Q: The target is the PTS system, N-acetylgalactosamine-specific IIA component, from Tepidanaerobacter syntrophicus; the sequence may be one domain of it. The binder is a 76-residue minibinder.
Target sequence: MHIGYIIIGHGEYSVGMFDAINLILGAQNNIKALTFEINESPDELYSKIIQSIDELNCDYYIIFTDILGGTPYNTAALIAEKDPRIEVITGANLPMLLEAILRRDTTTDLNLLKKIIIENAINGIKINSELIKKSYCETNNVDNEGI
Starting binder, the first baseline: MTEEARQLQGIAKELLRRLDAGDDPEETAEWGLRMFRERVGETPFAKMRAGVILFVVFGLNPANEDVFLKELRKLQ

Predicted structure:
Amino acid sequence: MHIGYIIIGHGEYSVGMFDAINLILGAQNNIKALTFEINESPDELYSKIIQSIDELNCDYYIIFTDILGGTPYNTAALIAEKDPRIEVITGANLPMLLEAILRRDTTTDLNLLKKIIIENAINGIKINSELIKKSYCETNNVDNEGI
Amino acid sequence: MTEEARQLQGIAKELLRRLDAGDDPEETAEWGLRMFRERVGETPFAKMRAGVILFVVFGLNPANEDVFLKELRKLQ
């Protein structure tokens, strides 16, 4: 099962995400990053998404968008309504995208994949002061920080 | 894809496979740290990549967050 990913957001959101992905994991196949610029129409974006699907030529697709209700999301959702091979996940963060890439080659259940990457993405959002309090309760040492 | 990137992704996928199979998270993470050092290297860039993978594989799961923090310290 080949799963294609399309990342779309306002401005260069997708370019920044794709750059970070390539920095961390190296070059990736079957991923496209699409921009949405100030003078771009929804129809132009629609055409870019359709072209990206054709170029990827995968069995299934997940379109990741930056924010619910924006033009990237609305355009992707209209396309997905017409094509059952396509799913849209909005509010994507870098941990979500990284896990989606690492799991896609071994997944046999798209519904399970979508559930896992969403649930874990939420757990990637942390308040630093709360992490420090937990560290005092459990380890009580100076940590080696940094990734 | 470079050989380092291939090794990095292979290690990451094996970590996920072991955790999904129910292997002990701490032993799995220690195996992963050894493989990162042996097959990818210990440059600051290699350590950054390894740390991000430890976070994605272990840190995103609340049950393994303490393992992630402990093993991240060893990476430095």
Structures and outcomes alike are computed: a prediction model, not a laboratory measurement, stands behind every verdict here. The first mutation is Ala5Thr, in the binder's helix 1. What does it do?

A: It is predicted to be harmless, with no real change, so the baseline stays. Ala5 only grazes the target's Leu25 and Gly26, and Thr5 does the same. The likely reason is that a small side chain replaces another small one without gaining a firm contact.

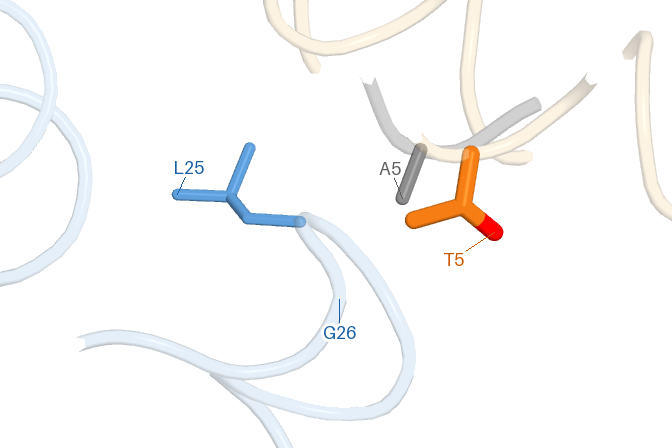
Ala5Thr beside the target's Leu25 and Gly26, with the old side chain in gray, the new one in orange and the target's residues in blue. Only one of the repeated predictions is pictured each time, with dashes for its possible hydrogen bonds; a bond that most other predictions lack is treated as absent in the text.

Q: Next is Ile53Arg, in the middle of helix 3. How does the baseline take it?

A: Badly: the mutant is much less likely to bind, by the model, and the baseline stays. Ile53 rests against the target's Leu25, a greasy side chain meeting another. With Arg53 the model no longer settles on a reliable placement of the binder, so there are no new contacts to read. Presumably a long, charged side chain suits this hydrophobic spot poorly.

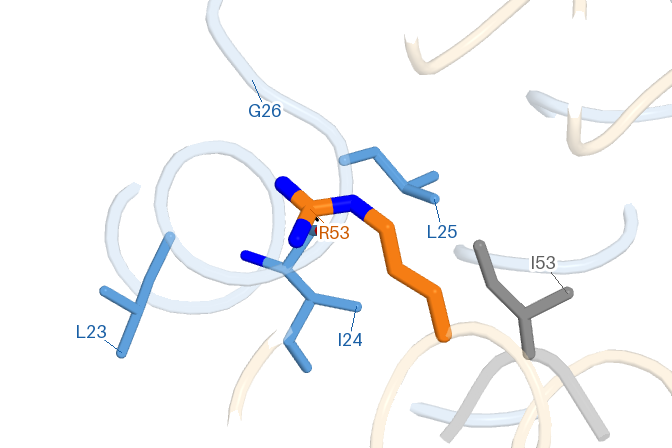
Ile53Arg, with the target's Leu23, Ile24, Leu25 and Gly26.

Q: The following step combines Lys13Asp/Val52Leu/Pro62His/Asp66Trp, spread over helix 1, helix 3, a loop and helix 4. What is the result?

A: The combination is predicted to weaken binding greatly, and the baseline is kept. Lys13 forms a salt bridge with the target's Asp105; Asp13 loses it and touches Thr106 instead. Leu52 still packs against the target's Ile24, and His62 keeps contact with Asn123 while adding a hydrogen bond. Trp66 finds no lasting partner.

The binder also shifts, losing Gln9's bond to the backbone of Leu25, Ala12's packing on Leu102 and Asp20's salt bridge with Arg103. Putting a negative charge near Asp105 is a plausible part of the harm, but the four mutations can't be separated.

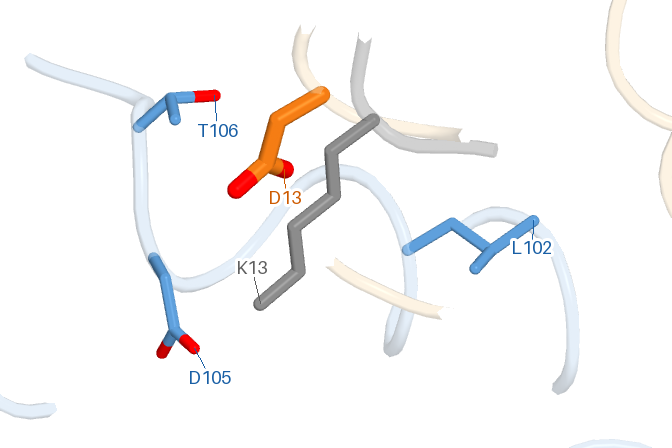
Lys13Asp, with the target's Leu102, Asp105 and Thr106.

Q: Leu16Glu is next, in helix 1, where Leu16 packs against the target's Leu102 and Arg103. Does a charge work there?

A: Not by the model: it underperforms in silico by a wide margin, and the baseline stays. Glu16 does gain a salt bridge with the target's Arg103, but it loses the packing on Leu102 and comes close to Glu99, which is also negative. Phe55 loses its contacts with Pro95 and Gly124 as well. The new salt bridge seemingly doesn't repay the lost hydrophobic contact and the repulsion.

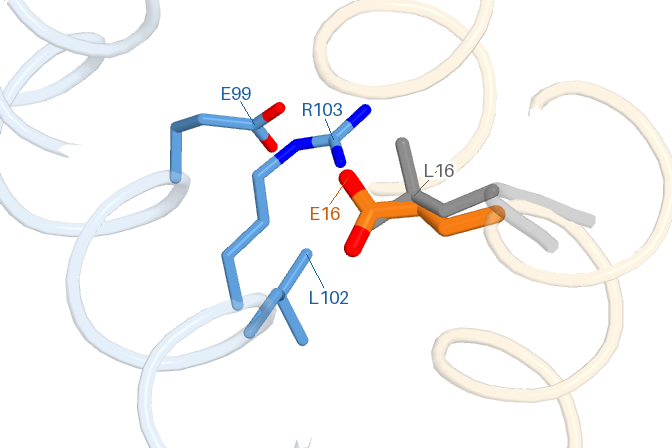
Leu16Glu, with the target's Glu99, Leu102 and Arg103.

Q: Now Phe45Tyr/Arg49Lys/Gly51Trp/Val56Leu, all in helix 3. What happens?

A: Together they are predicted to be very harmful, so the baseline stays. Before the change, Phe45 packs on the target's Leu23, Arg49 bonds to the backbone of Leu23 and Ile24, and Val56 packs on Leu98 and Glu99. Gly51 has no steady contact. Afterwards the model gives no trustworthy placement, so the contacts can't show which mutation does the damage. Trp51, far bulkier than glycine, is one suspect among four.

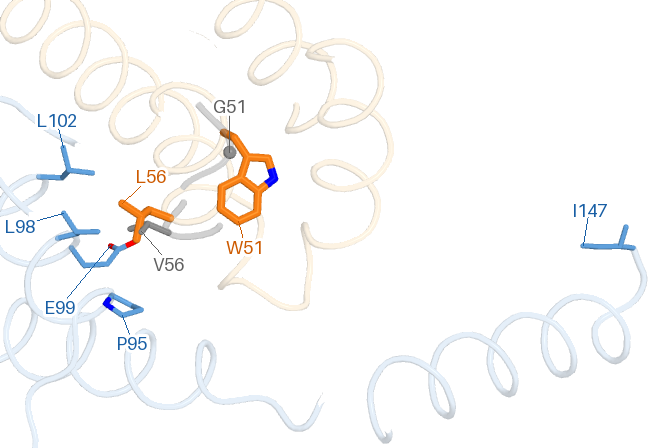
Val56Leu and Gly51Trp, with the target's Pro95, Leu98, Glu99, Leu102 and Ile147.

Q: Back to position 5, this time with Ala5Asp. Does a negative charge change anything?

A: Yes, it is predicted to be helpful, and the mutant becomes the new baseline. Where Ala5 merely brushes the target's Leu25 and Gly26, Asp5 packs against Gly26. That is a small gain in contact, and it doesn't fully explain the improvement.

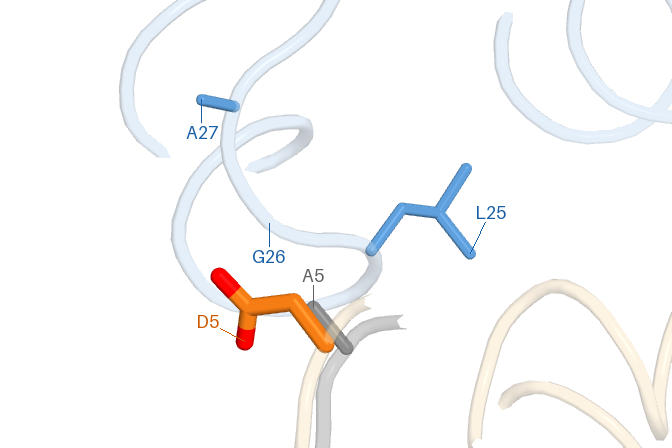
Ala5Asp, with the target's Leu25, Gly26 and Ala27.

Q: With Asp5 in place, the next mutation is Gln9Asn, one turn further along helix 1. Is the shorter amide better or worse?

A: Better: it outperforms the baseline in silico and replaces it. Gln9 bonds to the backbone of the target's Leu25; Asn9 keeps that bond and adds one to Gln28. There are losses too: Asp5's packing on Gly26, Leu8's on Leu25, and Arg49's bond to the backbone of Leu23. The extra polar contact may outweigh them.

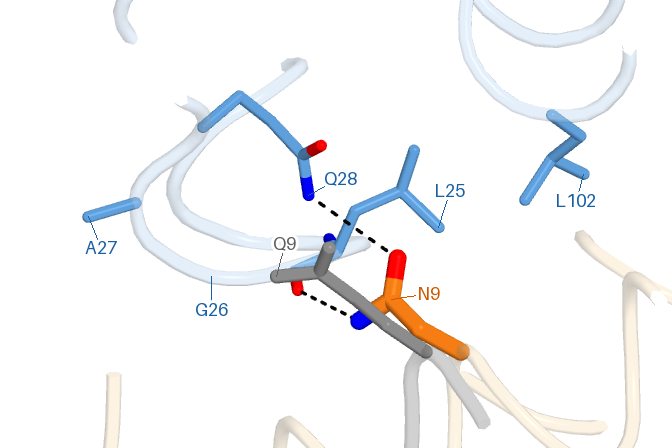
Gln9Asn, with the target's Leu25, Gly26, Ala27, Gln28 and Leu102.

Q: From the baseline with Asp5 and Asn9, consider Asp5Ile/Phe55Tyr/Val56Ser/Arg73Thr. How does this set fare?

A: It is far less likely to bind, by the model, and the baseline stays. Ile5 actually packs more closely on the target's Leu25 and Gly26. Elsewhere, contact thins: Tyr55 loses Phe55's packing on Pro95 and only grazes Gly124, while Ser56 barely meets the Leu98 and Glu99 that Val56 packs against. Thr73 drops Arg73's hydrogen bond to Ser135. The smaller, polar Ser56 probably fills its greasy surroundings less well, though the mutations aren't tested apart.

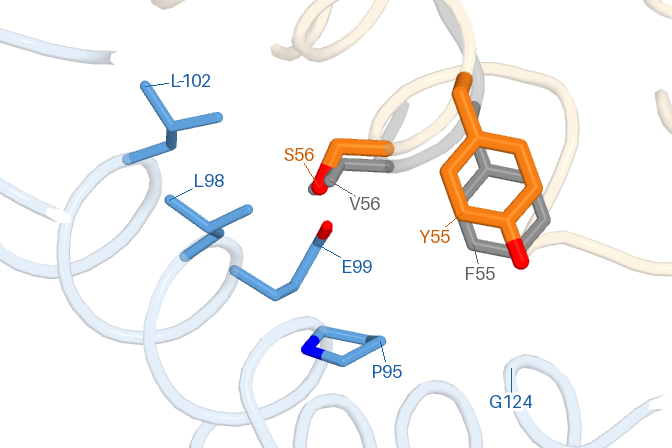
Val56Ser and Phe55Tyr, with the target's Pro95, Leu98, Glu99, Leu102 and Gly124.

Q: What about Asp20Arg/Phe45Leu/Glu65Arg/Arg73Lys, which reverses two charges?

A: This is predicted to be very harmful, and the baseline is unchanged. Asp20 pairs with the target's Arg103, and Glu65 with Lys126 and Lys134. Arg20 and Arg65 instead bring positive charge near positive charge, a likely source of trouble. Leu45 only lightly touches Leu23, where Phe45 packs, and Lys73 loses the bond to Ser135. How much each contributes is unknown.

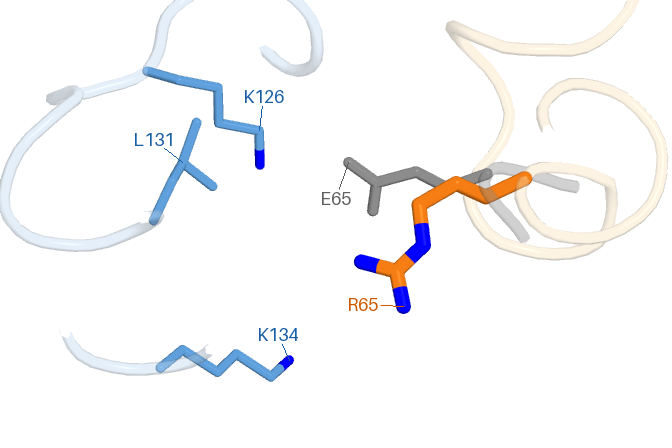
Glu65Arg, with the target's Lys126, Leu131 and Lys134.

Q: Leu15Met is a single mutation in helix 1, at a residue with no steady target contact. Does it matter?

A: Hardly: it is predicted to be harmless, about level with the baseline, which stays. Met15 doesn't touch the target either, though Lys13 now also packs on the target's Leu102. One hydrophobic side chain replaces another away from the contact surface, which fits the small effect.

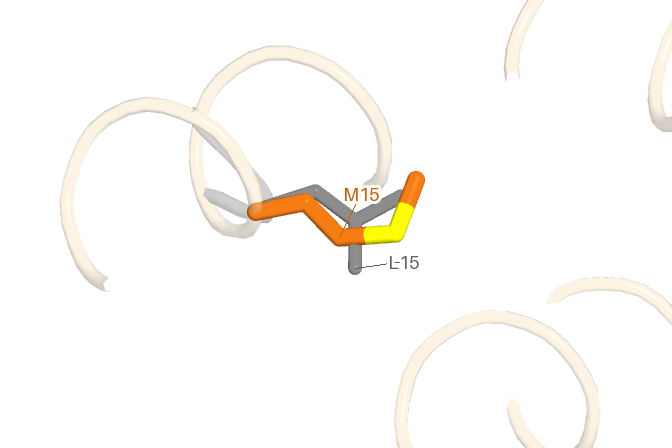
Leu15Met, with no target residue close enough to be drawn.

Q: The next step is Phe45Met/Arg49Glu/Glu65Lys/Leu72Gln, across helices 3 and 4. What does the model make of it?

A: It predicts much weaker binding, so the baseline stays. Met45 still packs on the target's Leu23, and Glu49 on Ile24, but Glu49 lacks Arg49's hydrogen bond to the backbone of Ile24. Lys65 gives up the salt bridges with Lys126 and Lys134, as expected when a positive charge replaces a negative one. Position 72 has no steady contact before or after. The blame can't be divided among the four.

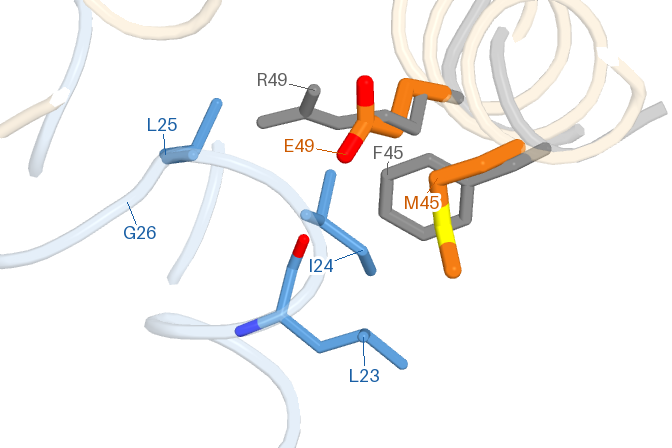
Arg49Glu and Phe45Met, with the target's Leu23, Ile24, Leu25 and Gly26.

Q: And Lys13His/Leu16Val/Arg49Met/Leu69Lys?

A: This set underperforms in silico by a large margin, leaving the baseline in place. At stake are Lys13's salt bridge with the target's Asp105, Leu16's packing on Leu102 and Arg103, and Arg49's bond to the backbone of Ile24. Leu69 has no steady contact. The mutant's predicted placement is unreliable, so no single cause can be read from it. Met49 can't form charged contacts as arginine can, but that is only one possible factor.

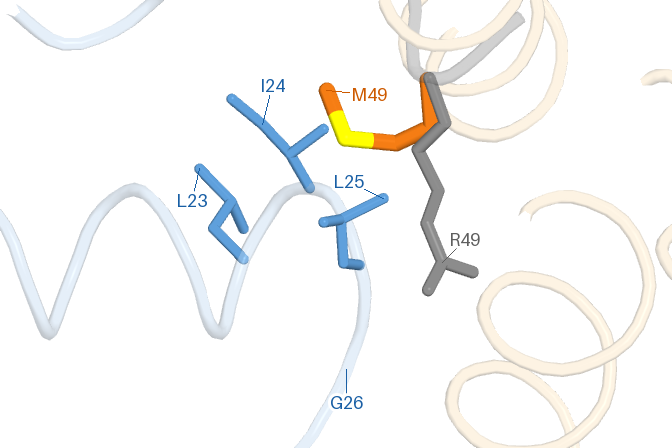
Arg49Met, with the target's Leu23, Ile24, Leu25 and Gly26.

Q: Position 53 returns with Ile53Leu. Is this milder swap tolerated?

A: It is; the model sees no clear change, and the baseline stays. Leu53 packs on the target's Leu25 just as Ile53 does, and Lys13 gains packing on Leu102. Similar size and greasiness probably explain the tolerance, in contrast to arginine here.

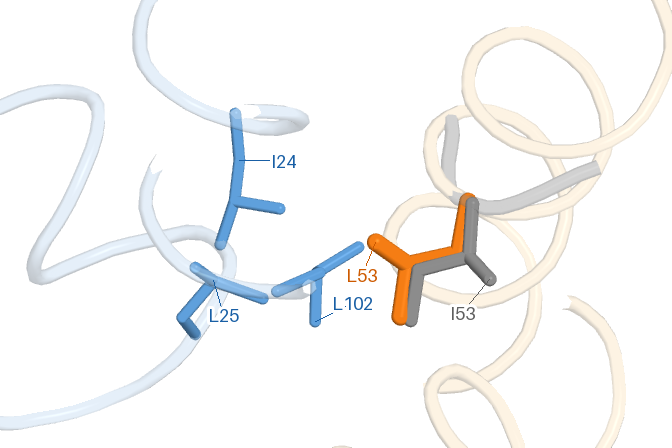
Ile53Leu, with the target's Ile24, Leu25 and Leu102.

Q: Asn9Arg tries a long, positive side chain at position 9. Which way does it go?

A: Down: it is less likely to bind, by the model, and the baseline keeps Asn9. Arg9 trades the bonds to the backbone of Leu25 and to Gln28 for one to the backbone of Ala27. Arg49 regains its bond to the backbone of Leu23, but Phe55 loses its packing on Gly124. The longer side chain seems to overreach the partners that asparagine meets.

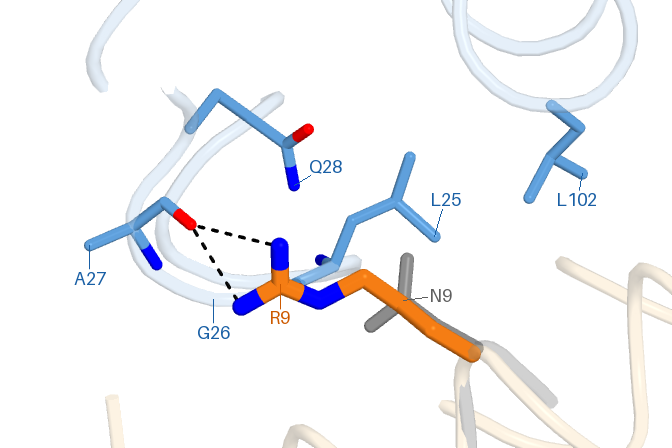
Asn9Arg, with the target's Leu25, Gly26, Ala27, Gln28 and Leu102.

Q: Then comes Lys13Asp/Met48Ala/Arg49Gly/Arg73Gln. What is the prediction?

A: Binding is predicted to weaken severely, and the baseline stays. The original side chains offer a salt bridge with the target's Asp105 (Lys13), packing on Leu23 (Met48), a bond to the backbone of Ile24 (Arg49) and one to Ser135 (Arg73). With all four replaced, the model finds no dependable placement. Losing large side chains at 48 and 49 plausibly costs contact, but the shares remain unknown.

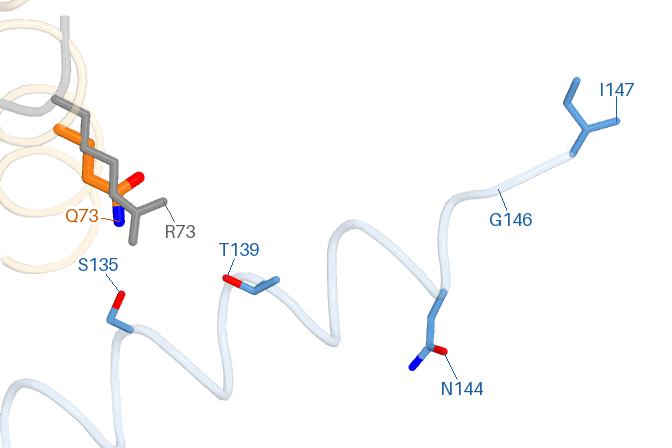
Arg73Gln, with the target's Ser135, Thr139, Asn144, Gly146 and Ile147.

Q: Ile53Leu now reappears in company: Ile53Leu/Val57Ala/Leu60Met/Glu71Tyr. Does the group behave differently?

A: It does: the group is predicted to strengthen binding and becomes the new baseline. Leu53 still packs on the target's Leu25, but alone it brought no clear change, so the gain lies in the other mutations or the combination. Met60 keeps Leu60's contacts with Pro95, Glu99 and Asn120 and adds Gly124, while its backbone bond to Asn123 disappears. Gly59's backbone now bonds to Lys126. Positions 57 and 71 have no steady target contact before or after, so the contacts don't settle the cause.

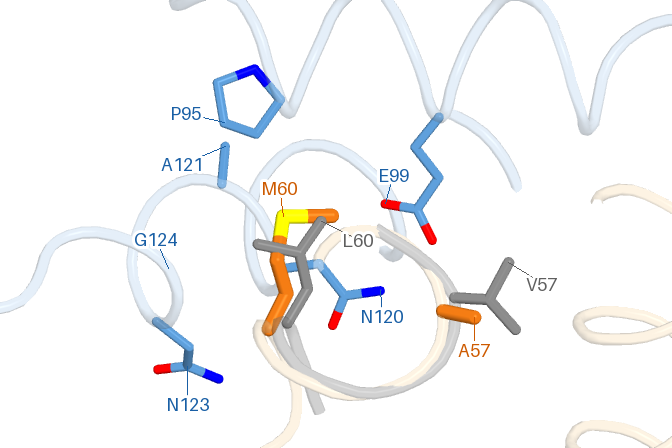
Leu60Met and Val57Ala, with the target's Pro95, Glu99, Asn120, Ala121, Asn123 and Gly124.

Q: On that baseline, what does Leu16Ile do?

A: Nothing clear: it is predicted to be harmless, and the baseline stays. Ile16 packs on the target's Leu102 and Arg103, as Leu16 does. Both are hydrophobic and equal in size, which likely explains why this swap passes where glutamate doesn't.

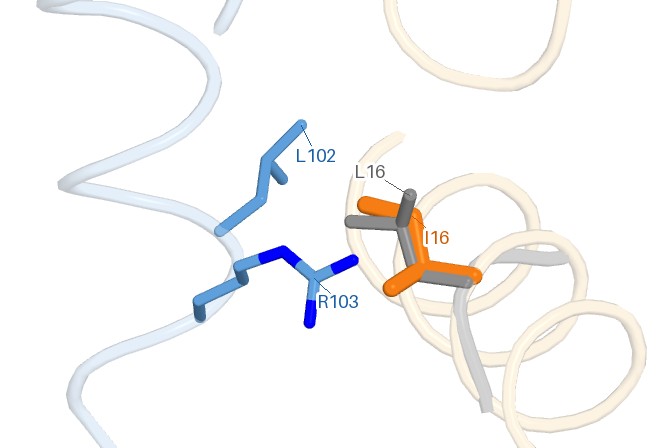
Leu16Ile, with the target's Leu102 and Arg103.

Q: And Met1Ser, at the loose start of the chain?

A: This too ranks level with the baseline in silico, and the baseline is kept. Met1 only skims the target's Leu25, Ala27 and Gln28; Ser1 has no steady contact. Such a light touch is probably worth little.

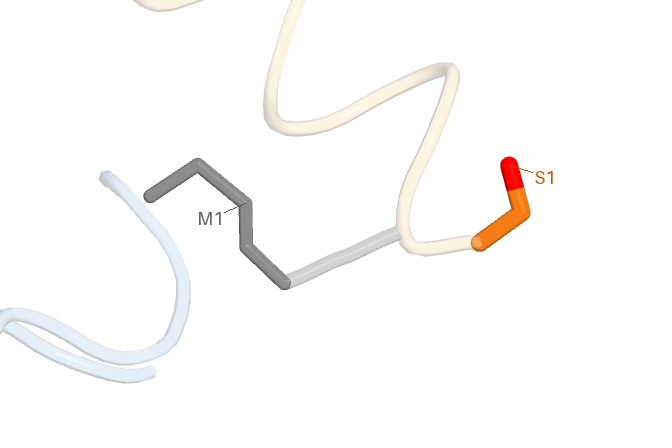
Met1Ser, with the old binder laid onto the new pose and no target residue close enough to be drawn.

Q: Which design is the best overall?

A: The baseline carrying Ala5Asp/Gln9Asn/Ile53Leu/Val57Ala/Leu60Met/Glu71Tyr. It is predicted to be far more likely to bind than the starting binder.
Best design: MTEEDRQLNGIAKELLRRLDAGDDPEETAEWGLRMFRERVGETPFAKMRAGVLLFVAFGMNPANEDVFLKYLRKLQ

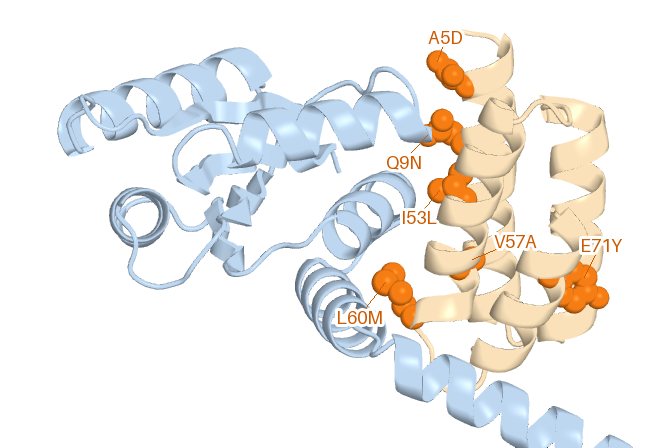
The whole final complex, with the target in pale blue, the binder in pale orange and the side chains that differ from the start as orange spheres.

Q: So what does this target want from a binder?

A: The predictions favor a hydrophobic core flanked by matched charges. At positions 16 and 53, leucine and isoleucine serve equally well against the target's Leu102 and Leu25, while a charged side chain at either is strongly disfavored. Phe45, Met48, Val52, Phe55 and Val56 extend this greasy surface; keeping them is the cautious choice, since their replacements were tried only within harmful groups.

Near the target's Leu25 to Gln28 loop, position 9 favors a short amide: asparagine over glutamine, and both over arginine. Asp5 helps for reasons the contacts only partly show.

Around the edge, Lys13 answers Asp105, Asp20 answers Arg103, and Glu65 answers Lys126 and Lys134. Arg49 adds a bond to the backbone of Ile24. Every group that alters one of these four residues is predicted to be much worse, so the sensible reading is to keep them and avoid placing like charges together, though none was tested alone. Met60 belongs to a helpful group, but its own share is unproven. Positions 1 and 15, with little or no target contact, appear free to vary, at least for the swaps tried.